# Recognizing a Charged, Partly Nonpolar Surface with a Nanobody

A surface that mixes charges with nonpolar side chains poses a double problem. A binder must cover the nonpolar groups while offering new partners to the polar groups it strips of water. The target here, a putative uroporphyrin-III C-methyltransferase from Lactobacillales, presents such a site: a loop of acidic, aliphatic and aromatic residues, flanked by helices bearing lysines.

Target sequence: MTKIKLVRIYEHEQPAGYRILVDRLWPRGKSKKDANLDEWVKEIGPSTELRKWFNHDDTKYPEFRQKYIAELEHNPVTVSFVTRVKDELAKQDVLFLYGAKNKEHNQAVVLKEYVEQRL

Starting nanobody: QVQLQESGGGLVQAGGSLRLSCAASGNIDDIILSGWYRQAPGKERELVAGIRINGDINYADSVKGRFTISRDNAKNTVYLQMNSLKPEDTAVYYCAVRKFTEGGGFRAEEYWGQGTQVTVSS

The predicted pose of the binder on its target:
């Protein structure tokens, strides 16, 4: 059974799967060769305004989650992104790659939950 | 825009060898996957071999141990060395590449060659 996995792009060992970077900004210090991506869907990431407001402040995470979900619901690329993930899960695991240090409170966690409810 | 030119196909007896070449030109920056596909009459196109930007290689089970994919970055050329050829390998072979896309979306940035015929006689 295939699944969506969250993978920090800086991890030394990374699992196999279809590699999608879901950060709006390119991860510092990574070349395209080292990232070895299948896709970079930067438009699925939170807006610049939301990222600056959140500023990695964990106390804001519950509100960040609500605001990001609202952004996803109005984002023109969301439907096609969910469809692509669904199609690829028929073949293999899908990796949501992200750069944030906090593995529990970041946008990729929210995105995974959002997509899973719509599979 | 990327243009792909395959060469090296032809007629060969079973047990023989051929080397296919795929020369890429145009806007070839950001190619992340290069590969060979084949399609026999009445069958679906299938992946034969692929090589990723980081050098990882994948082969179809039917060709493992007989075919070798390689890349010459100086010539922007991908090769498929086909050894121990069988009549079942008869097909049109296509070179294809995928380019990195910043905006995501569908795989609209896939480019294909025109194909080269490989015929293996018994």
């Amino acid at each position: 059974m295939t699944k969506i996995k969250l993978v920090r792009i800086y991890e030394h060992e990374q699992p196999a799967g279809y590699r999608i970077l879901v950060d709006r900004l390119w991860p510092r210090g990574k070349s395209k060769k080292d990232a070895n991506l299948d896709e970079w869907v930067k438009e699925i990431g939170p807006s610049t305004e939301l990222r600056k407001w959140f500023n990695h402040d964990d106390t804001k995470y519950p509100e960040f989650r609500q605001k990001y979900i609202a952004e996803l619901e109005h984002n023109p690329v969301t439907v096609s992104f969910v469809t692509r993930v669904k199609d690829e899960l028929a073949k293999q695991d899908v990796l949501f790659l992200y750069g944030a240090k906090n593995k529990e409170h970041n946008q990729a966690v929210v995105l995974k939950e959002y997509v899973e409810q719509r599979l | 825009q990327v243009q792909l030119q395959e060469s090296g196909g032809g007629l060969v007896q079973a047990g023989g060898s051929l080397r296919l070449s795929c020369a890429a030109s145009g806007n070839i920056d950001d190619i992340i996957l290069s590969g060979w596909y084949r399609q026999a009459p009445g069958k679906e196109r299938e992946l034969v071999a692929g090589i990723r930007i980081n050098g990882d290689i994948n082969y179809a089970d039917s060709v493992k141990g007989r075919f070798t994919i390689s890349r010459d970055n100086a010539k922007n050329t991908v090769y498929l060395q086909m050894n121990s050829l069988k009549p079942e390998d008869t097909a049109v072979y296509y070179c294809a590449v995928r380019k990195f896309t910043e905006g995501g979306g569908f795989r609209a940035e896939e480019y294909w060659g025109q194909g080269t015929q490989v015929t293996v006689s018994s």

Numbering runs sequentially along each chain and follows no antibody scheme. All structures and outcomes are computed rather than measured, with changes in binding read from how a structure prediction model scores each variant's interface. Each candidate is built on and compared with the baseline, the best design so far.

## CDR3 and the target's central loop

The first candidate carries Phe100Leu in CDR3, and computed binding goes up. The binder's phenylalanine rests against target Trp26, Lys32, Leu37 and Trp40. Leucine keeps these partners except Trp40, which it exchanges for Glu39. A smaller, branched hydrocarbon may settle more easily here, although the contacts alone do not explain the gain. Leu100 enters the baseline.

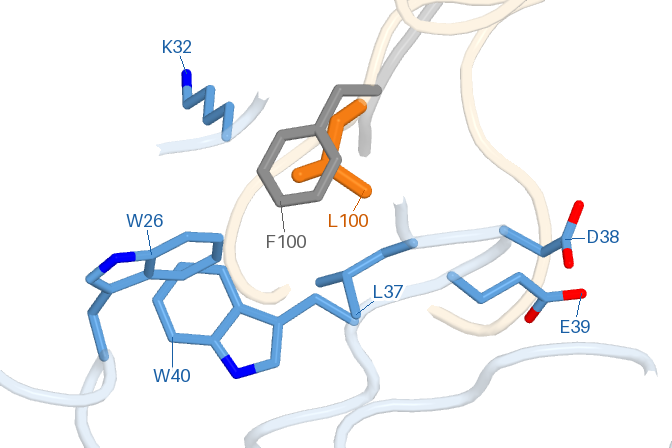
Phe100Leu is shown among target Trp26, Lys32, Leu37, Glu39 and Trp40, with the old side chain gray, the new one orange and target residues blue. Only one of the repeated predictions is pictured each time, with dashes for its possible hydrogen bonds; the text goes by what most predictions agree on, which may be fewer bonds.

Gly104Pro, farther along CDR3, is computed to be unfavorable. The glycine only grazes target Glu43, and proline adds merely a light touch on target Val77. Proline restricts a backbone that glycine leaves flexible, and in this setting the marginal contact may not repay that constraint. The baseline stands.

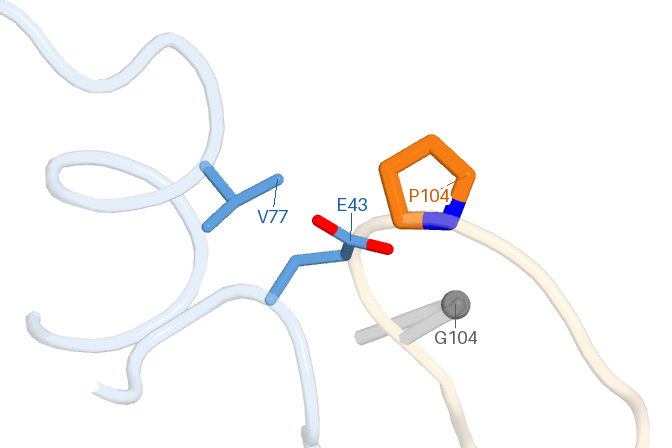
Gly104Pro lies near target Glu43 and Val77, with the old binder laid onto the new pose.

With Asn54Ser, Arg98Lys, Gly105Glu and Phe106Met together, computed binding goes down sharply. In the baseline, binder Asn54 lies against target Asn36, and binder Arg98 holds target Asp38 through a salt bridge and a hydrogen bond to its backbone. Binder Gly105 skims target Glu39, Trp40 and Val41, while binder Phe106 covers target Val41, Ser80 and Phe81. The candidate cannot be placed reliably on the target, so it is dropped without revealing which substitution matters most.

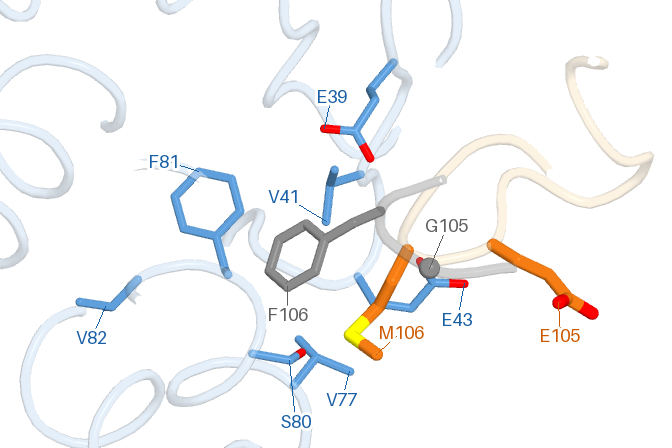
Phe106Met and Gly105Glu appear with target Glu39, Val41, Glu43, Ser80 and Phe81.

Asp29Phe, Asp56Glu and Phe106Leu are predicted to be tolerated, leaving the score about level. Binder position 29 has no lasting target contact with either side chain. In CDR2, the longer Glu56 forms a hydrogen bond to target Asn36, which the aspartate hardly reaches. Binder Leu106, however, gives up the packing of the aromatic ring and only brushes target Glu39, and binder Leu100 loses target Trp26. The gain and the losses may cancel, and the baseline is retained.

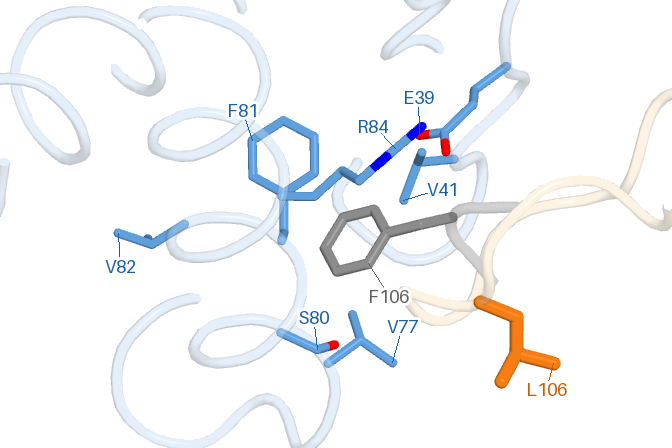
Phe106Leu is drawn with target Glu39, Val41, Ser80, Phe81 and Arg84.

## Around target Asn36 and Asp38

The combination of Ile32Glu, Arg98Lys, Phe106Leu and Arg107Ser is far inferior by the score and is discarded. Baseline Ile32, in CDR1, packs against target Asp38, the same residue that binder Arg98 engages, while binder Arg107 lightly touches target Arg84. No dependable complex is predicted for the candidate. Glutamate at position 32 could bring like charges together, but the simultaneous loss of the Arg98 guanidinium and the Phe106 ring prevents assigning a single cause.

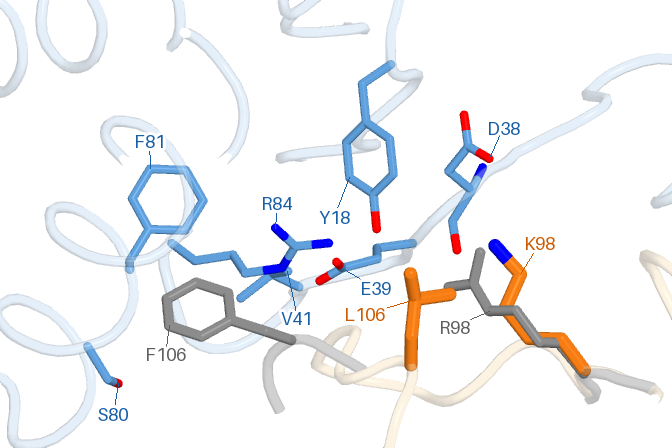
Phe106Leu and Arg98Lys are laid onto the earlier design's pose, near target Asp38, Val41, Ser80 and Phe81.

Arg52Tyr alone is predicted to be severely damaging. This CDR2 arginine forms hydrogen bonds to target Asn36, including its backbone, and a salt bridge with target Asp38. Tyrosine has neither the positive charge nor the spread of hydrogen-bond donors that guanidinium offers, which plausibly explains why the variant finds no well-defined position on the target. Arg52 stays.

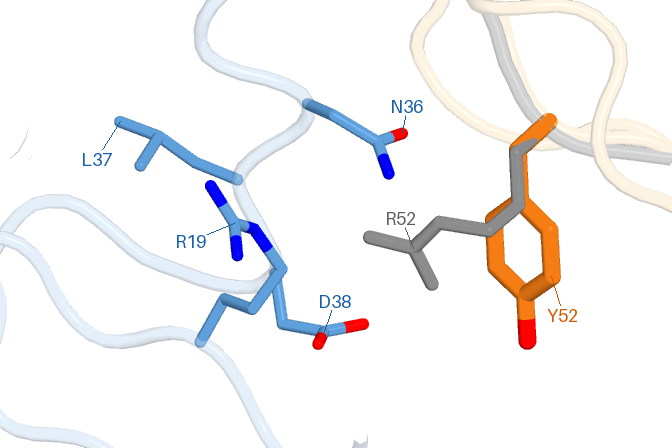
Arg52Tyr is laid onto the earlier design's pose, beside target Arg19, Asn36, Leu37 and Asp38.

For Arg98Ile, also a single substitution, computed binding falls steeply. Isoleucine makes no persistent target contact, so the salt bridge to target Asp38 and the hydrogen bond to its backbone both disappear. Taken with the preceding result, this suggests that the aspartate is a polar anchor served by both binder arginines. The baseline keeps Arg98.

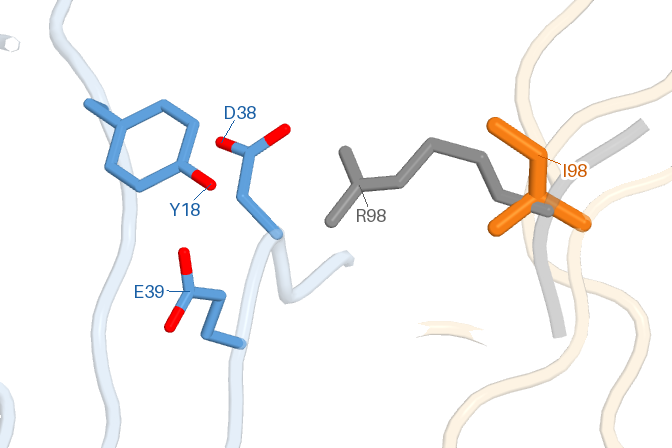
Arg98Ile is shown with target Tyr18, Asp38 and Glu39.

## Packing against the loop and its flanking helices

Arg52Gly, Leu100Trp and Gly104Ile together are computed to be highly unfavorable, and the candidate is set aside with its placement uncertain. Glycine removes the side chain that engages target Asn36 and Asp38. Tryptophan may crowd the space beside target Trp26 and Leu37, and isoleucine adds bulk near target Glu43. Given the result for Arg52Tyr, losing the arginine could suffice, so little can be concluded about the other substitutions.

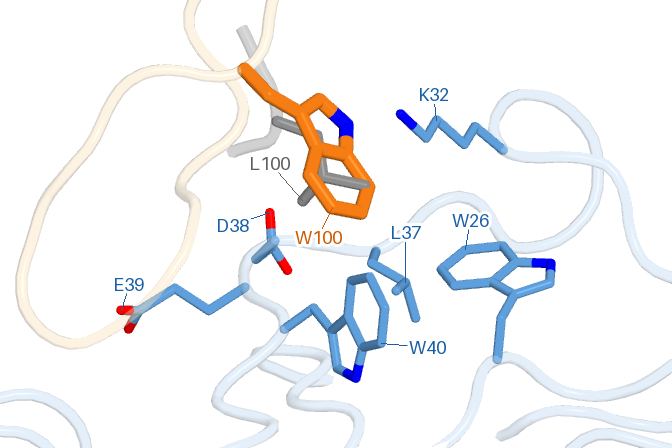
Leu100Trp appears among target Trp26, Lys32, Leu37, Glu39 and Trp40.

Gly103Ser, Gly104Pro and Phe106Ile leave computed binding essentially unchanged. Binder Gly103 grazes target Trp40, Lys42 and Glu43, whereas serine grazes only the last. Binder Pro104 now packs against target Val41, but Ile106 has no stable partner and Leu100 slips away from target Trp26. The proline may partly replace the nonpolar contact that phenylalanine supplies. The candidate is not adopted.

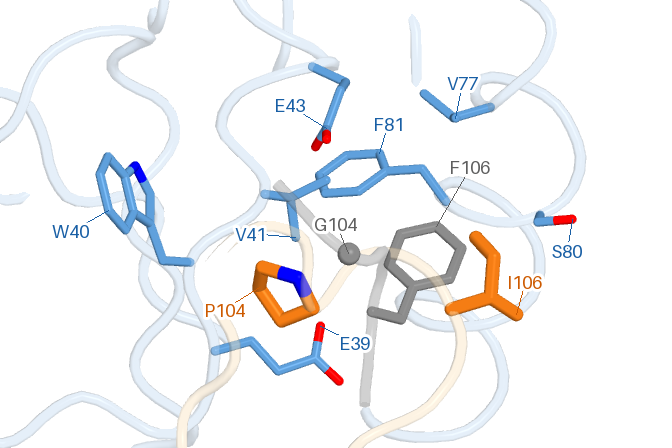
Phe106Ile and Gly104Pro are drawn with target Val41, Glu43, Ser80 and Phe81.

Ile53Trp, in CDR2, is greatly inferior by the score. The isoleucine lies against target Lys32 and Lys33, whose long methylene chains can offer a nonpolar surface despite their charged tips. With tryptophan, the model reaches no trustworthy arrangement of the complex. The rigid indole is probably too large for this spot, and Ile53 remains.

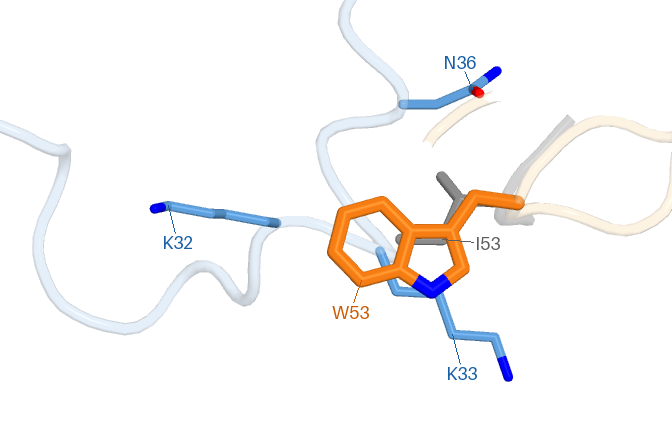
Ile53Trp is shown beside target Lys32, Lys33 and Asn36.

The set Thr101Asn, Gly104Pro, Phe106Ile and Arg107Gly is predicted to be advantageous. Binder positions 101 and 104 still only brush target Trp40 and Glu43, respectively. Binder Ile106 covers target Val41, Ser80 and Phe81, as phenylalanine does, and also reaches Arg84. Binder position 107 trades a glancing approach to that like-charged arginine for a backbone hydrogen bond to target Glu39.

Unchanged binder residues gain partners too. Glu102 forms a salt bridge with target Lys32 and a backbone hydrogen bond to target Lys42, and the Gly105 backbone bonds to target Glu43. CDR3 appears to seat more closely as a whole. Since Pro104 and Ile106 bring no gain alongside Ser103, their value seems to depend on their neighbors. All four substitutions pass into the baseline.

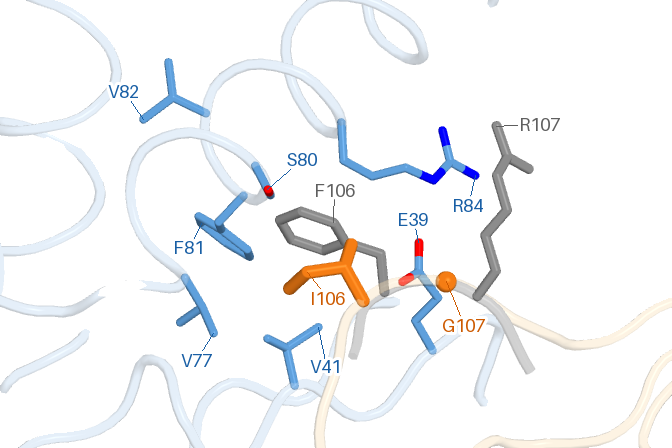
Phe106Ile and Arg107Gly appear with target Glu39, Val41, Ser80, Phe81 and Arg84.

## The charges at target Lys32 and Asp38

When Asp30Leu, Asp56Thr, Arg98Glu and Pro104Asn are combined, computed binding drops far below the baseline, and no reliable complex emerges. Leucine cannot keep the salt bridge from binder Asp30 to target Lys32, and glutamate at position 98 reverses the charge facing target Asp38. Binder Asp56 and Pro104 make only light contacts, so the disrupted ion pairs are the likelier explanation. None of these substitutions is kept.

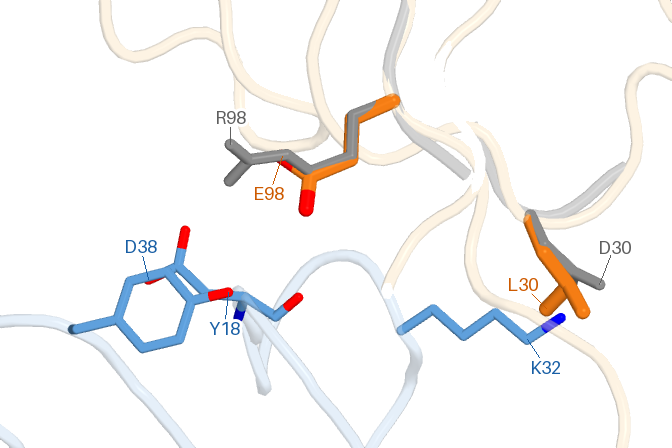
Arg98Glu and Asp30Leu are laid onto the earlier design's pose, with target Tyr18, Lys32 and Asp38.

A candidate bearing Ile53Thr, Arg98Ser, Leu100Phe and Pro104Ala is computed to be strongly unfavorable and is passed over. Its bound geometry is unresolved, but the baseline suggests several costs. Serine cannot form the salt bridge to target Asp38, threonine offers less hydrocarbon to target Lys32 and Lys33, and phenylalanine reverses the earlier gain beside target Trp26. Alanine also relaxes the binder's backbone near target Glu43. These effects cannot be separated.

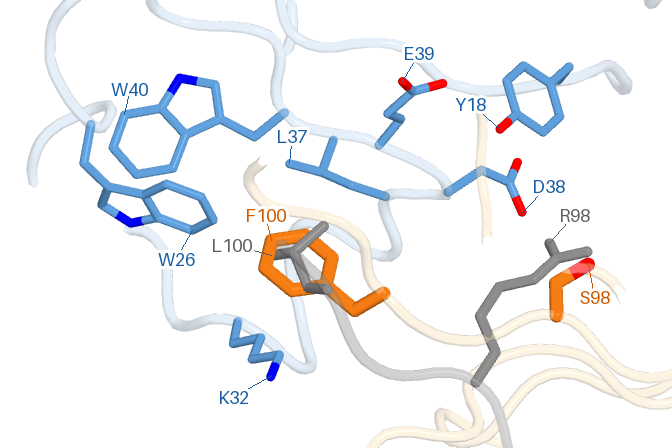
Leu100Phe and Arg98Ser are shown with target Trp26, Lys32, Leu37, Asp38 and Trp40.

## The C-terminal side of CDR3

Ile57Thr, Ala108Ser and Glu109Pro give a candidate that is superior by the score. Binder Ala108 scarcely reaches target Asp38, whereas serine forms a hydrogen bond to its backbone. Binder positions 57 and 109 have no lasting target contact before or after. The added hydroxyl is the most visible explanation, though proline could also help by stiffening the loop. All three substitutions are carried forward.

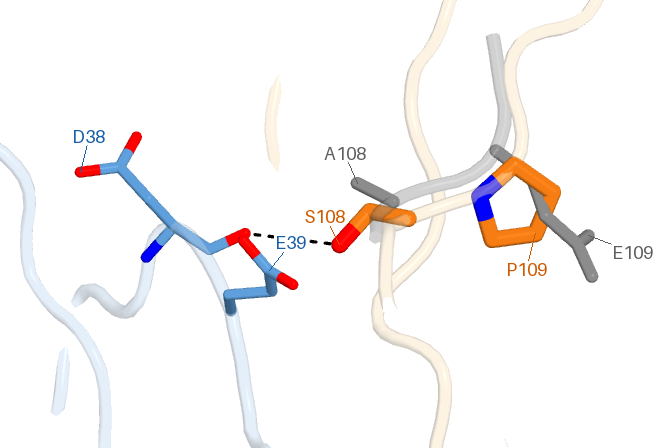
Ala108Ser and Glu109Pro are drawn with target Asp38 and Glu39.

Asp30Asn, Asn58Lys and Glu110Arg are jointly predicted to be very damaging. At binder position 30, the salt bridge to target Lys32 becomes a hydrogen bond. Binder Lys58 gains a salt bridge to target Asp38, but binder Ile32 loses its packing there. Binder Arg52 abandons its hydrogen bonds to target Asn36, bonds to the backbone of target Gly17 and presses against the like-charged target Arg19. The new ion pair apparently cannot offset this rearrangement, and the baseline holds.

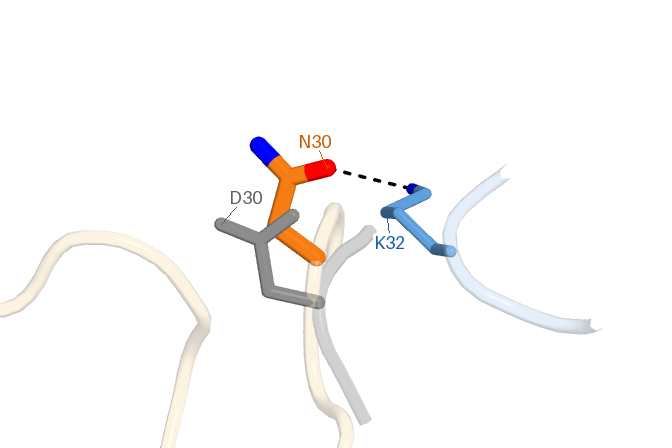
Asp30Asn is shown beside target Lys32.

With Ile32Val, Asn101Thr, Ser108Thr and Pro109Glu, computed binding goes down by a wide margin. The binder's shorter Val32 only skims target Leu37 and Asp38, and its Thr108 rests on target Glu39 instead of bonding to the Asp38 backbone. Contacts at positions 101 and 109 are unchanged, but binder Leu100 loses target Trp26 and binder Gly105 loses its hydrogen bond to target Glu43. Several modest disturbances seem to add up, and the candidate is rejected.

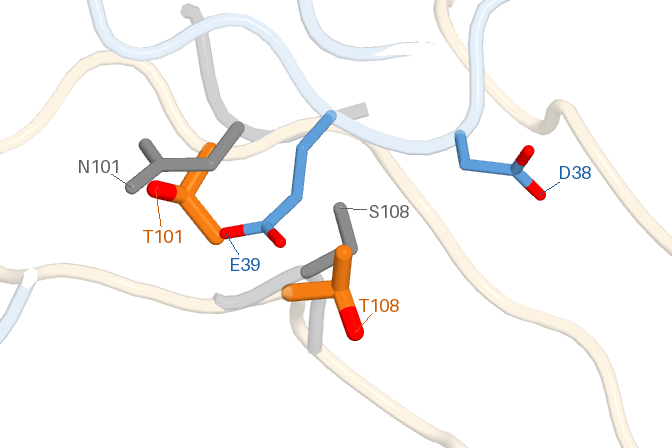
Ser108Thr and Asn101Thr appear with target Asp38 and Glu39.

Glu110Arg by itself is far inferior by the score and is not retained. Neither side chain makes a steady target contact, yet binder Arg52 again leaves target Asn36 for the backbone of target Gly17. Binder Ile32 shifts from target Asp38 to Leu37, and the backbone of binder Asp29 bonds to target Lys32. This charge reversal thus reproduces much of the rearrangement seen when it accompanies Asp30Asn and Asn58Lys. Glu110 may help organize the binder's own loops, although its contacts do not establish how.

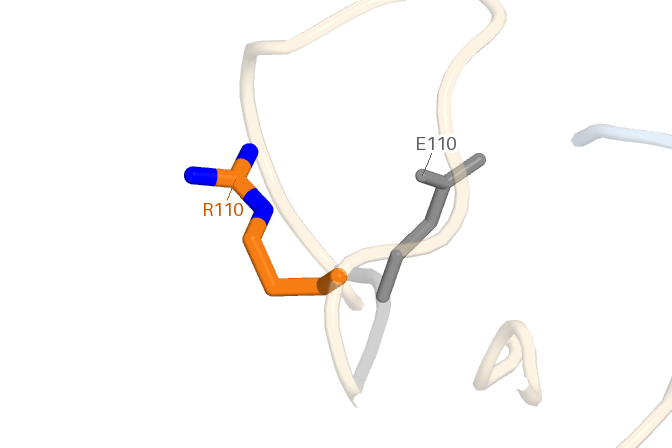
Glu110Arg is shown with the old binder laid onto the new pose and no target residue close enough to draw.

## The assembled interface

The best design overall carries Ile57Thr, Phe100Leu, Thr101Asn, Gly104Pro, Phe106Ile, Arg107Gly, Ala108Ser and Glu109Pro. Its computed binding is far above that of the starting nanobody, and its interface is predicted with confidence.

Final sequence: QVQLQESGGGLVQAGGSLRLSCAASGNIDDIILSGWYRQAPGKERELVAGIRINGDTNYADSVKGRFTISRDNAKNTVYLQMNSLKPEDTAVYYCAVRKLNEGPGIGSPEYWGQGTQVTVSS

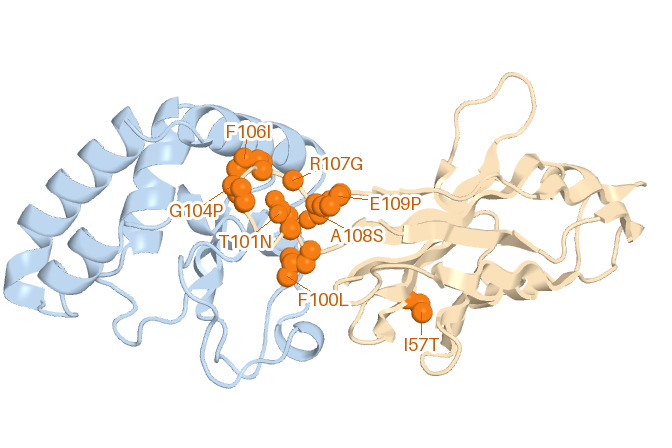
The whole final complex shows the target in pale blue and the binder in pale orange, with side chains that differ from the start as orange spheres.

The predictions favor a binder that meets target Asn36 and Asp38 with arginine at position 52. They also favor keeping binder Arg98: every candidate replacing it scores much lower, although its salt bridge is not among the main contacts of the final model. Acidic side chains at binder positions 30 and 102 complement target Lys32.

For packing, the favored binder residues are aliphatic and of moderate size: isoleucine at 32 and 53, leucine at 100 and, with suitable neighbors, isoleucine at 106. Glycines at 105 and 107 and serine at 108 accompany a CDR3 that hydrogen-bonds to target Glu43, Glu39 and Asp38, though the evidence supports this segment as a combination.

The predictions disfavor removing either arginine that serves target Asp38, enlarging binder position 53 to tryptophan, and replacing binder Glu110 with arginine, a change that rearranges the modelled interface from outside the contact surface.